Interviewer: What surface of the target, a bacterial glutaredoxin, does the binder cover?

Designer: A patch of helices and loops, with exposed aromatic rings amid polar and charged side chains. All structures and outcomes here are computed, not measured.

Interviewer: Here is the target: MASVIIYTTNSCPYCKAAKNLLHSKGIPYQEINVEEDQTKRKWLTQVTGQRTVPQIFINDKSIGGFQELSELDQEGKLDGMLV

And the starting 94-residue minibinder: SERRRRRRLIRQFRKLYRQIKRIVKKTKNPEARKELREFLEQFEEIHRTHLKRLSPRRMRRRININYLIALDIIQEGGIDAQLTLDPEEDEEED

Backbone model:
Amino acid sequence: MASVIIYTTNSCPYCKAAKNLLHSKGIPYQEINVEEDQTKRKWLTQVTGQRTVPQIFINDKSIGGFQELSELDQEGKLDGMLV
Amino acid sequence: SERRRRRRLIRQFRKLYRQIKRIVKKTKNPEARKELREFLEQFEEIHRTHLKRLSPRRMRRRININYLIALDIIQEGGIDAQLTLDPEEDEEED
């Protein structure tokens, strides 16, 4: 039902932090590494308005990066988005 | 007092940034140095442009969580360095 996709690169501490957060809450996710995929990175920038990683999509909607994921979790809103 | 809290939090952010920048320069492990550099670049870009628009409580949350991320990079990278925040300056934490 709920889908979580995270776009990452190889040396990305905020990507690691985001994956750790998802893992700690038992949330399954798909990771798409775009380190060598400039076309996909351009697409991400166009869709999100941001050129940074990670970029996180929940149910095909962009929620932003780690800071946004962390705030959703701290405010108790993340679990509700996954039902 | 809200302005005073904001100034104190901005100083904590800048202090954290300067500490990490110094650690990057001293880090010999190339993998750990690359991770810290990537952290520092995003930390500067995202937080410099948005930090002033956040409430003091949200500013503190962002500073604290990013401090913990930096500590994790240092520990996993085996970097012999200290990273500190000044907890005595948080007077209105409830």

Would a variant with Glu38Asn, Phe39Val, Arg62Ser and Ile65Leu lose grip?

Designer: No, its predicted grip tightens greatly, making it the working design. On binder helix 2, Asn38 and Val39 keep their predecessors' contacts with target Pro13 and Tyr14. On helix 3, Ser62 trades a salt bridge with target Glu71 for a hydrogen bond to Gln67, while Leu65 lies against both Phe66 and Gln67. Binder Glu45 also settles against the target's Gln50–Arg51 loop. No single mutation can take the credit.

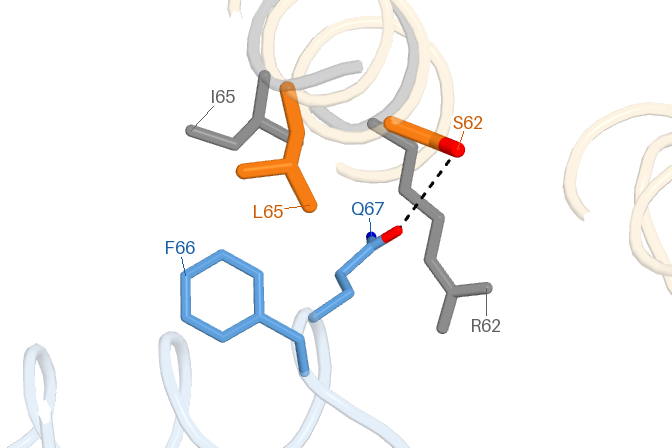
Ile65Leu and Arg62Ser by target Phe66 and Gln67, with old side chains gray, new ones orange and target residues blue. Only one of the repeated predictions is pictured each time, with dashes for its possible hydrogen bonds; the discussion ignores those that don't recur across predictions.

Interviewer: Any binding penalty from Gln42His?

Designer: Yes, a predicted penalty. Like glutamine, this helix 2 histidine touches target Tyr14 and Thr52 and hydrogen-bonds to the Val53 backbone, so the contacts don't explain it.

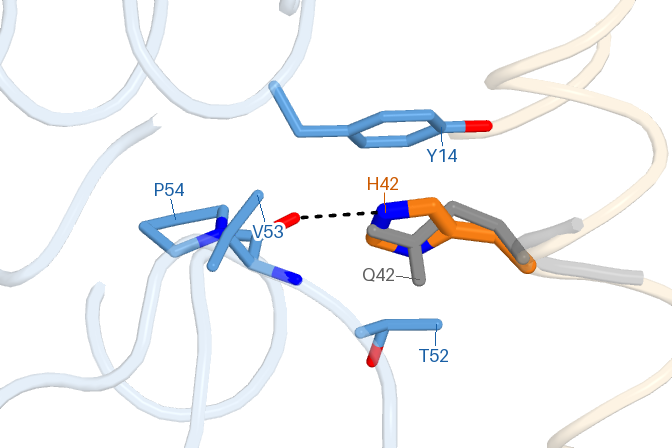
Gln42His beside target Tyr14, Thr52 and Val53.

Interviewer: Is binding worse or better with Asn66His?

Designer: Neither; it is predicted to be about unchanged. Both side chains reach from helix 3 to rest on target Tyr14 and hydrogen-bond to it, apparently doing the same job. We keep asparagine.

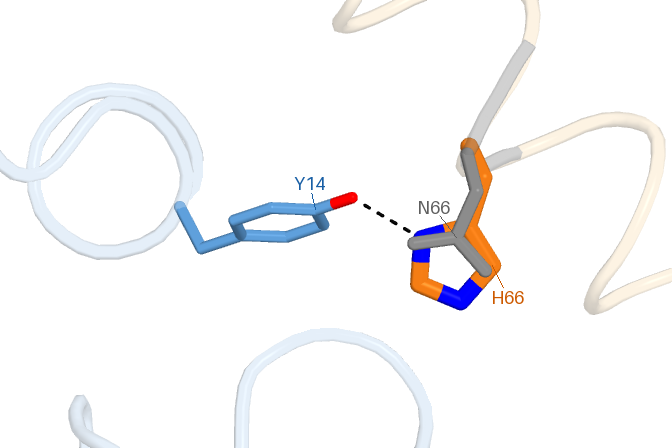
Asn66His beside target Tyr14.

Interviewer: Would Arg6Lys loosen the grip?

Designer: No, the modelled grip tightens, and Lys6 joins the working design. Neither residue at this helix 1 position makes steady contact with the target, so the cause is unclear.

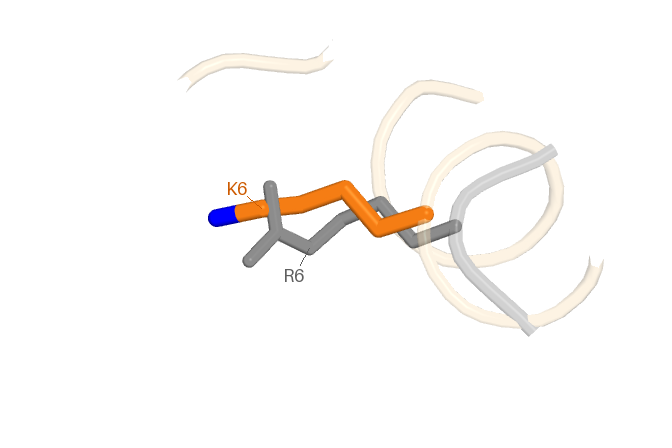
Arg6Lys, with no target residue close enough to draw.

Interviewer: Any penalty from Glu35Asp with Glu45Gln?

Designer: Yes, a large one in the prediction. On helix 2, the shorter Asp35 hydrogen-bonds to target Ser11 but loses the salt bridge to Lys16. Neutral Gln45 bonds to target Gln50 and Thr52 but lets go of Arg51, backbone included. Losing contact with those two positive residues may outweigh the new bonds.

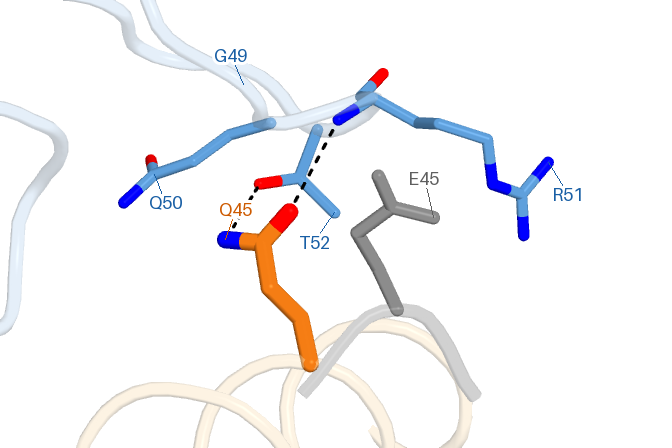
Glu45Gln beside target Gln50, Arg51 and Thr52.

Interviewer: Worse or better with Val39Phe, Glu45Leu, Arg48Tyr and Arg61Asn?

Designer: Far worse, as predicted binding goes. Phe39 adds contact with target Pro13, and Tyr48 removes a positive charge near target Arg51. But Leu45, whose side chain cannot hydrogen-bond, only grazes target Thr52, and Asn61 swaps a salt bridge with Glu75 for a hydrogen bond to Gln74. The lost hold on the loop is one plausible cause.

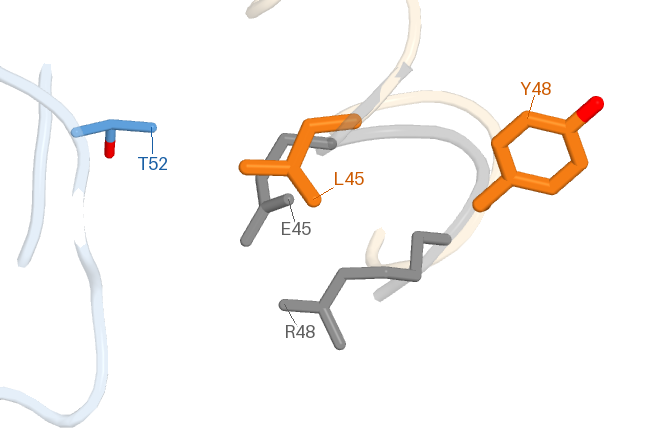
Glu45Leu and Arg48Tyr with target Thr52.

Interviewer: Would Arg58Met with Ser62Tyr weaken the hold?

Designer: Yes, the predicted hold weakens sharply, and no reliable binding arrangement emerges. On helix 3, methionine cannot replace Arg58's salt bridge to target Glu71, and tyrosine may be too bulky where serine bonds to target Gln67.

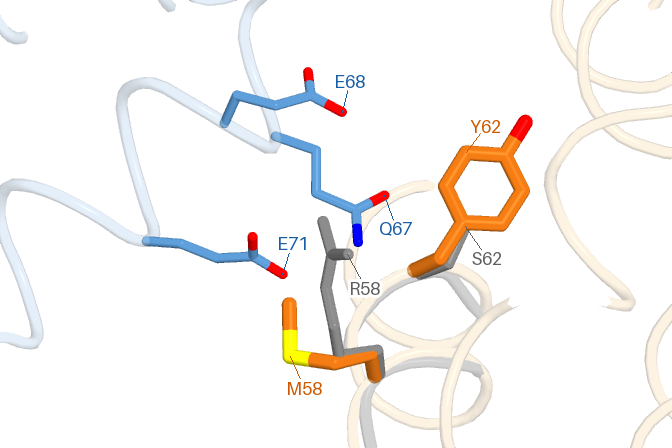
Arg58Met and Ser62Tyr overlaid on the earlier pose, near target Gln67 and Glu71.

Interviewer: Any cost to Glu31Leu, Asn38Arg, Glu41Lys and Arg61Val?

Designer: Yes, a heavy predicted cost, leaving the binder's placement uncertain. The leucine and valine cannot keep the polar links to target Ser11 and Glu75. Arg38 and Lys41 also add positive charge to helix 2, which might sit badly near target Arg51.

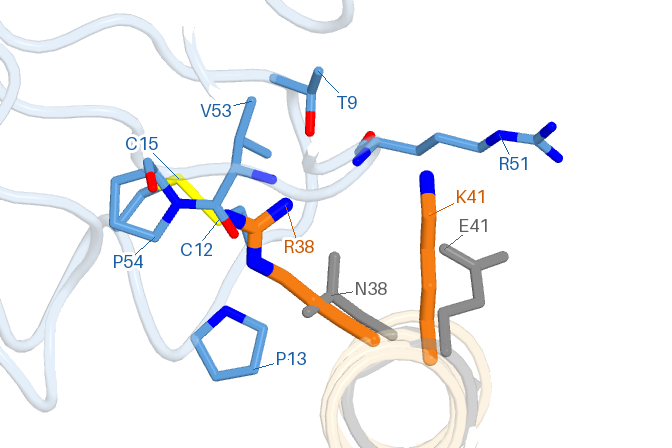
Asn38Arg and Glu41Lys overlaid on the earlier pose, near target Pro13 and Arg51.

Interviewer: Is binding worse or better with Gln12Arg, Leu40Ala, Glu45Asp and Leu65Met?

Designer: Much worse, by the computation. Binder positions 12 and 40 have no lasting target contact either way. Asp45 keeps the charge but reaches only target Thr52, losing Gln50 and Arg51, which suggests that length matters. Met65 keeps target Phe66 and Gln67 but loses leucine's contact with Tyr14.

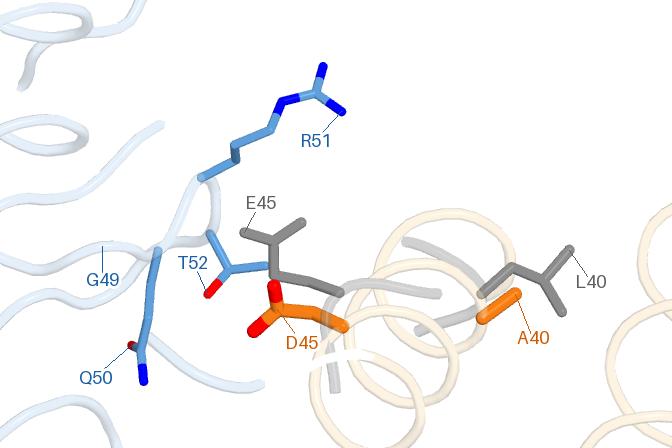
Glu45Asp and Leu40Ala with target Gln50, Arg51 and Thr52.

Interviewer: Would a Val39Pro and Glu45Asp variant lose grip?

Designer: Yes, its expected grip loosens greatly, with no dependable pose. Proline lacks the backbone hydrogen a helix needs and may distort helix 2 where valine meets target Tyr14. Aspartate may again fall short of the loop.

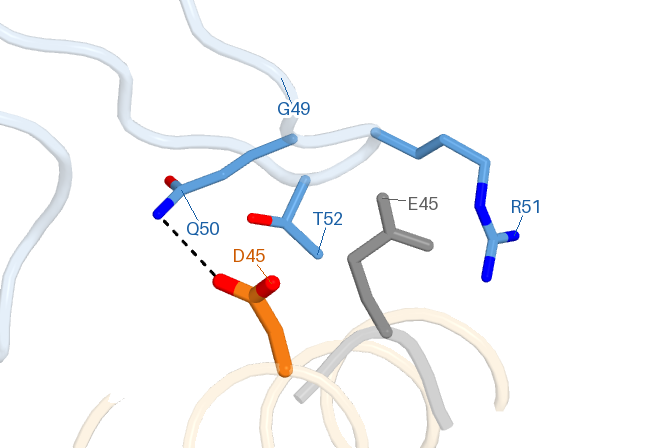
Glu45Asp beside target Gln50, Arg51 and Thr52.

Interviewer: Any penalty from Lys34Arg, Val39Ile, Arg61Pro and Leu65Ala?

Designer: Yes, a severe computed penalty, and the complex cannot be modelled confidently. The first two are conservative changes facing target Ser11 and Tyr14. Pro61, though, gives up the bridge to target Glu75 and could bend helix 3, while Ala65 is probably too small to cover target Tyr14, Phe66 and Gln67.

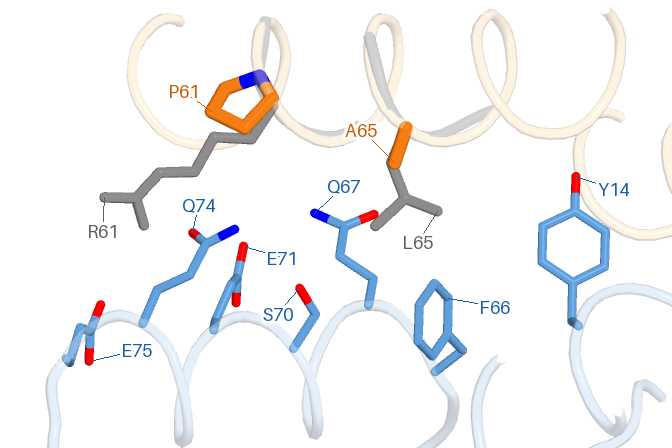
Leu65Ala and Arg61Pro overlaid on the earlier pose, near target Phe66, Gln67 and Glu75.

Interviewer: Worse or better with Glu45Leu, His50Tyr, Arg61Leu and Ser62Val?

Designer: Predicted binding is far worse, with no trustworthy placement. His50 only brushes target Gln50, but the other three mutations put hydrocarbon where polar groups engage the target's Arg51 backbone, Glu75 and Gln67. That probably suits those partners poorly.

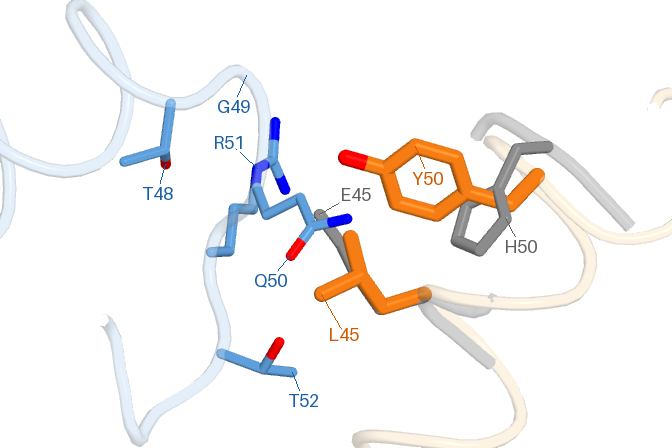
Glu45Leu and His50Tyr overlaid on the earlier pose, near target Gln50, Arg51 and Thr52.

Interviewer: Would Glu31Leu alone loosen the grip?

Designer: Yes, the modelled grip loosens. Glutamate on helix 2 hydrogen-bonds to target Ser11, whereas leucine scarcely meets it. That bond seems useful, since new polar contacts from binder Arg58 and Arg61 don't compensate.

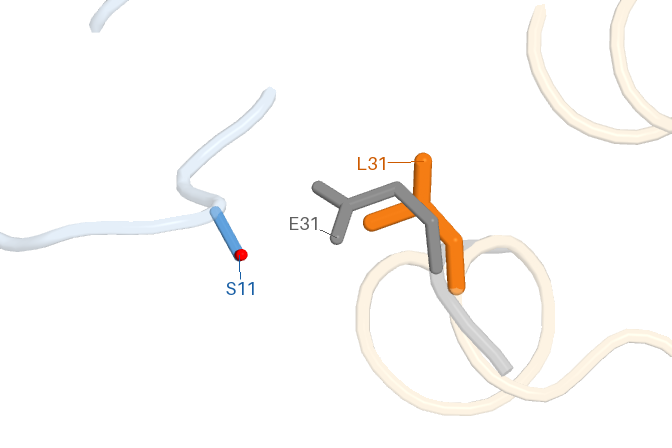
Glu31Leu beside target Ser11.

Interviewer: Any binding penalty from Glu45Arg?

Designer: Yes, a large predicted one. Arginine hydrogen-bonds to target Gln50 and forms a salt bridge with Glu68, but abandons Arg51 and Thr52. Salt bridges along binder helix 3 shift too. I infer that this position needs an acid long enough to engage the loop around the positive Arg51.

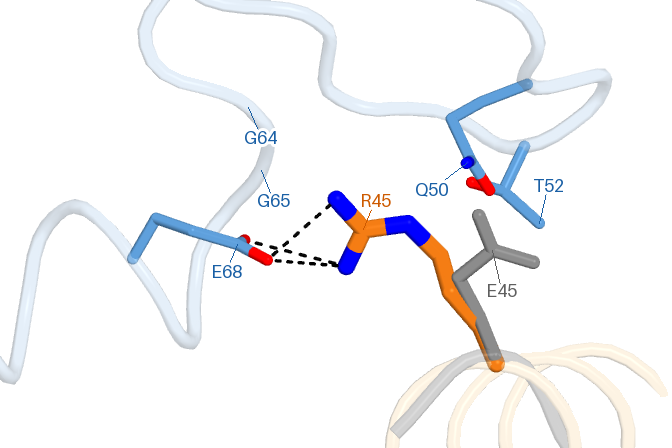
Glu45Arg near target Gln50, Thr52 and Glu68.

Interviewer: Is binding worse or better with Glu31Asp, Lys34Leu, Glu35Asp and Ser62Thr?

Designer: Worse, in the model. Leu34 still rests on target Ser11, and Thr62 keeps the bond to Gln67. But Asp31 loses target Ser11, and Asp35, though bonding to that serine, loses Lys16. The shorter acids may lack the necessary reach.

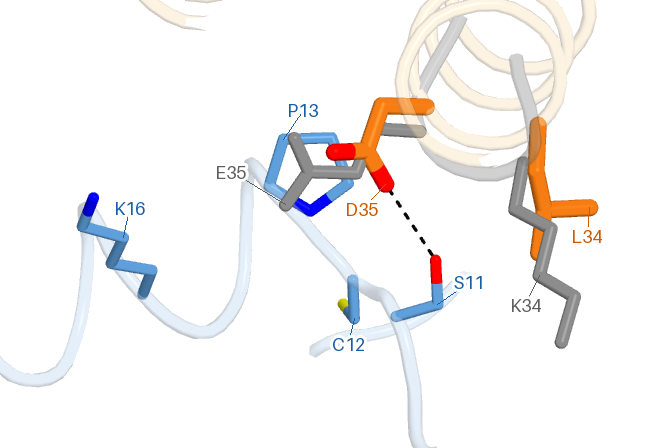
Glu35Asp and Lys34Leu by target Ser11, Pro13 and Lys16.

Interviewer: Would the Ser62Ala variant lose grip?

Designer: Yes, its predicted grip slackens. Alanine lacks serine's hydroxyl, so the hydrogen bond to target Gln67 gives way to a faint touch. Small size alone is apparently not enough.

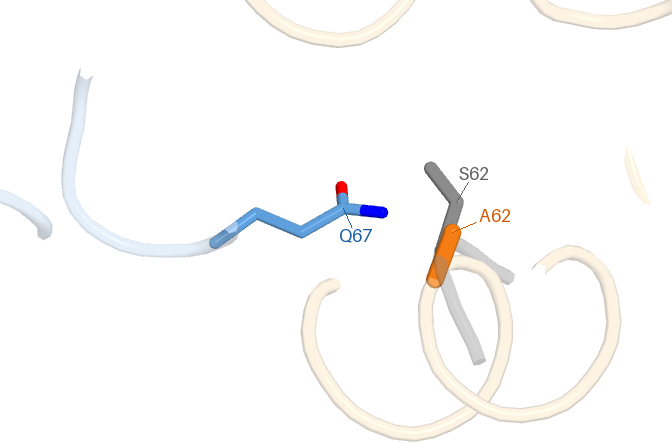
Ser62Ala beside target Gln67.

Interviewer: Any penalty from Lys34Phe, Gln42Tyr, Glu45Met and Ile69Glu?

Designer: Yes, a steep one is predicted, without a convincing pose. Rings at binder positions 34 and 42 might crowd target Ser11 and Tyr14. Met45 removes the acid facing the loop, and Glu69 puts charge where isoleucine covers target Pro13 and Tyr14. Any of these could contribute.

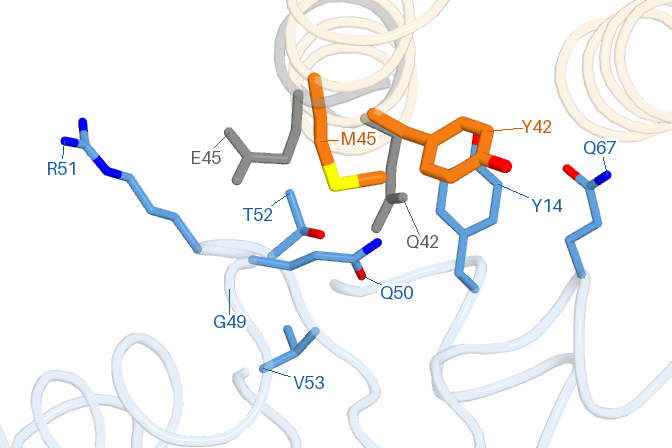
Gln42Tyr and Glu45Met overlaid on the earlier pose, near target Tyr14, Gln50 and Arg51.

Interviewer: Worse or better with His50Lys and Leu54Met?

Designer: Better in the prediction, so both are carried forward. Where histidine skims target Gln50, the longer, positive Lys50 forms a salt bridge with target Glu68. Met54, in a binder loop, just grazes target Gln67, which leucine doesn't steadily reach. Binder Thr49 and Arg61 gain hydrogen bonds to target Gln50 and Gln74. The salt bridge is a plausible reason, though neither mutation appears alone.

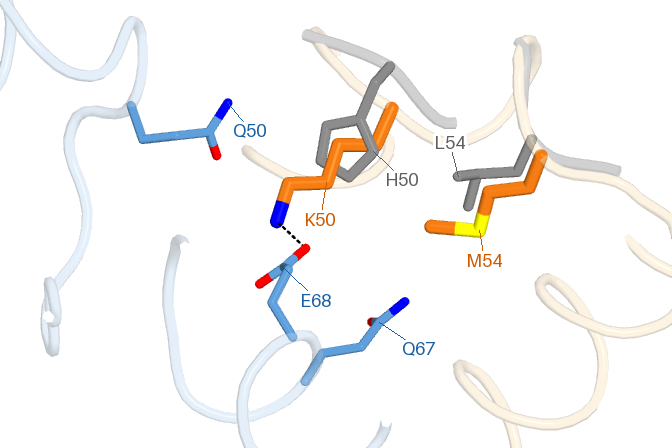
His50Lys and Leu54Met near target Gln50, Gln67 and Glu68.

Interviewer: Which design is best overall?

Designer: That one, with a confidently modelled interface and far better predicted binding than the start. It carries Arg6Lys, Glu38Asn, Phe39Val, His50Lys, Leu54Met, Arg62Ser and Ile65Leu: SERRRKRRLIRQFRKLYRQIKRIVKKTKNPEARKELRNVLEQFEEIHRTKLKRMSPRRMRRSINLNYLIALDIIQEGGIDAQLTLDPEEDEEED

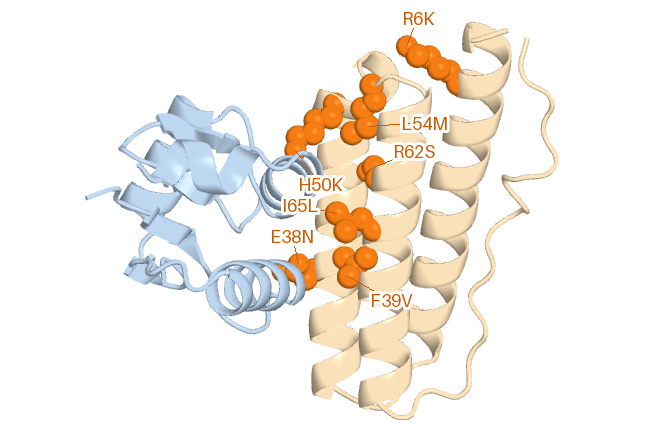
The final complex, target pale blue and binder pale orange, with side chains that differ from the start as orange spheres.

Interviewer: What does this target want from a binder?

Designer: The predictions favor nonpolar cover for target Pro13, Tyr14 and Phe66, supplied by binder Val39, Leu65, Ile69 and Ile73. Beside target Tyr14, they prefer glutamine to histidine at binder position 42 and accept asparagine or histidine at 66.

Around that core, single mutations support binder Glu45 at the target's Gln50–Thr52 loop, Glu31 at target Ser11, and Ser62's small hydroxyl at target Gln67. Grouped mutations suggest, less firmly, positive residues at binder positions 50 and 61, facing target Glu68 and Glu75.

The predictions discourage reversing the charge at binder position 45 or stripping the polar groups from 31 and 62. Shortened interface glutamates and prolines within the contacting helices also look best avoided, though they appear only alongside other mutations.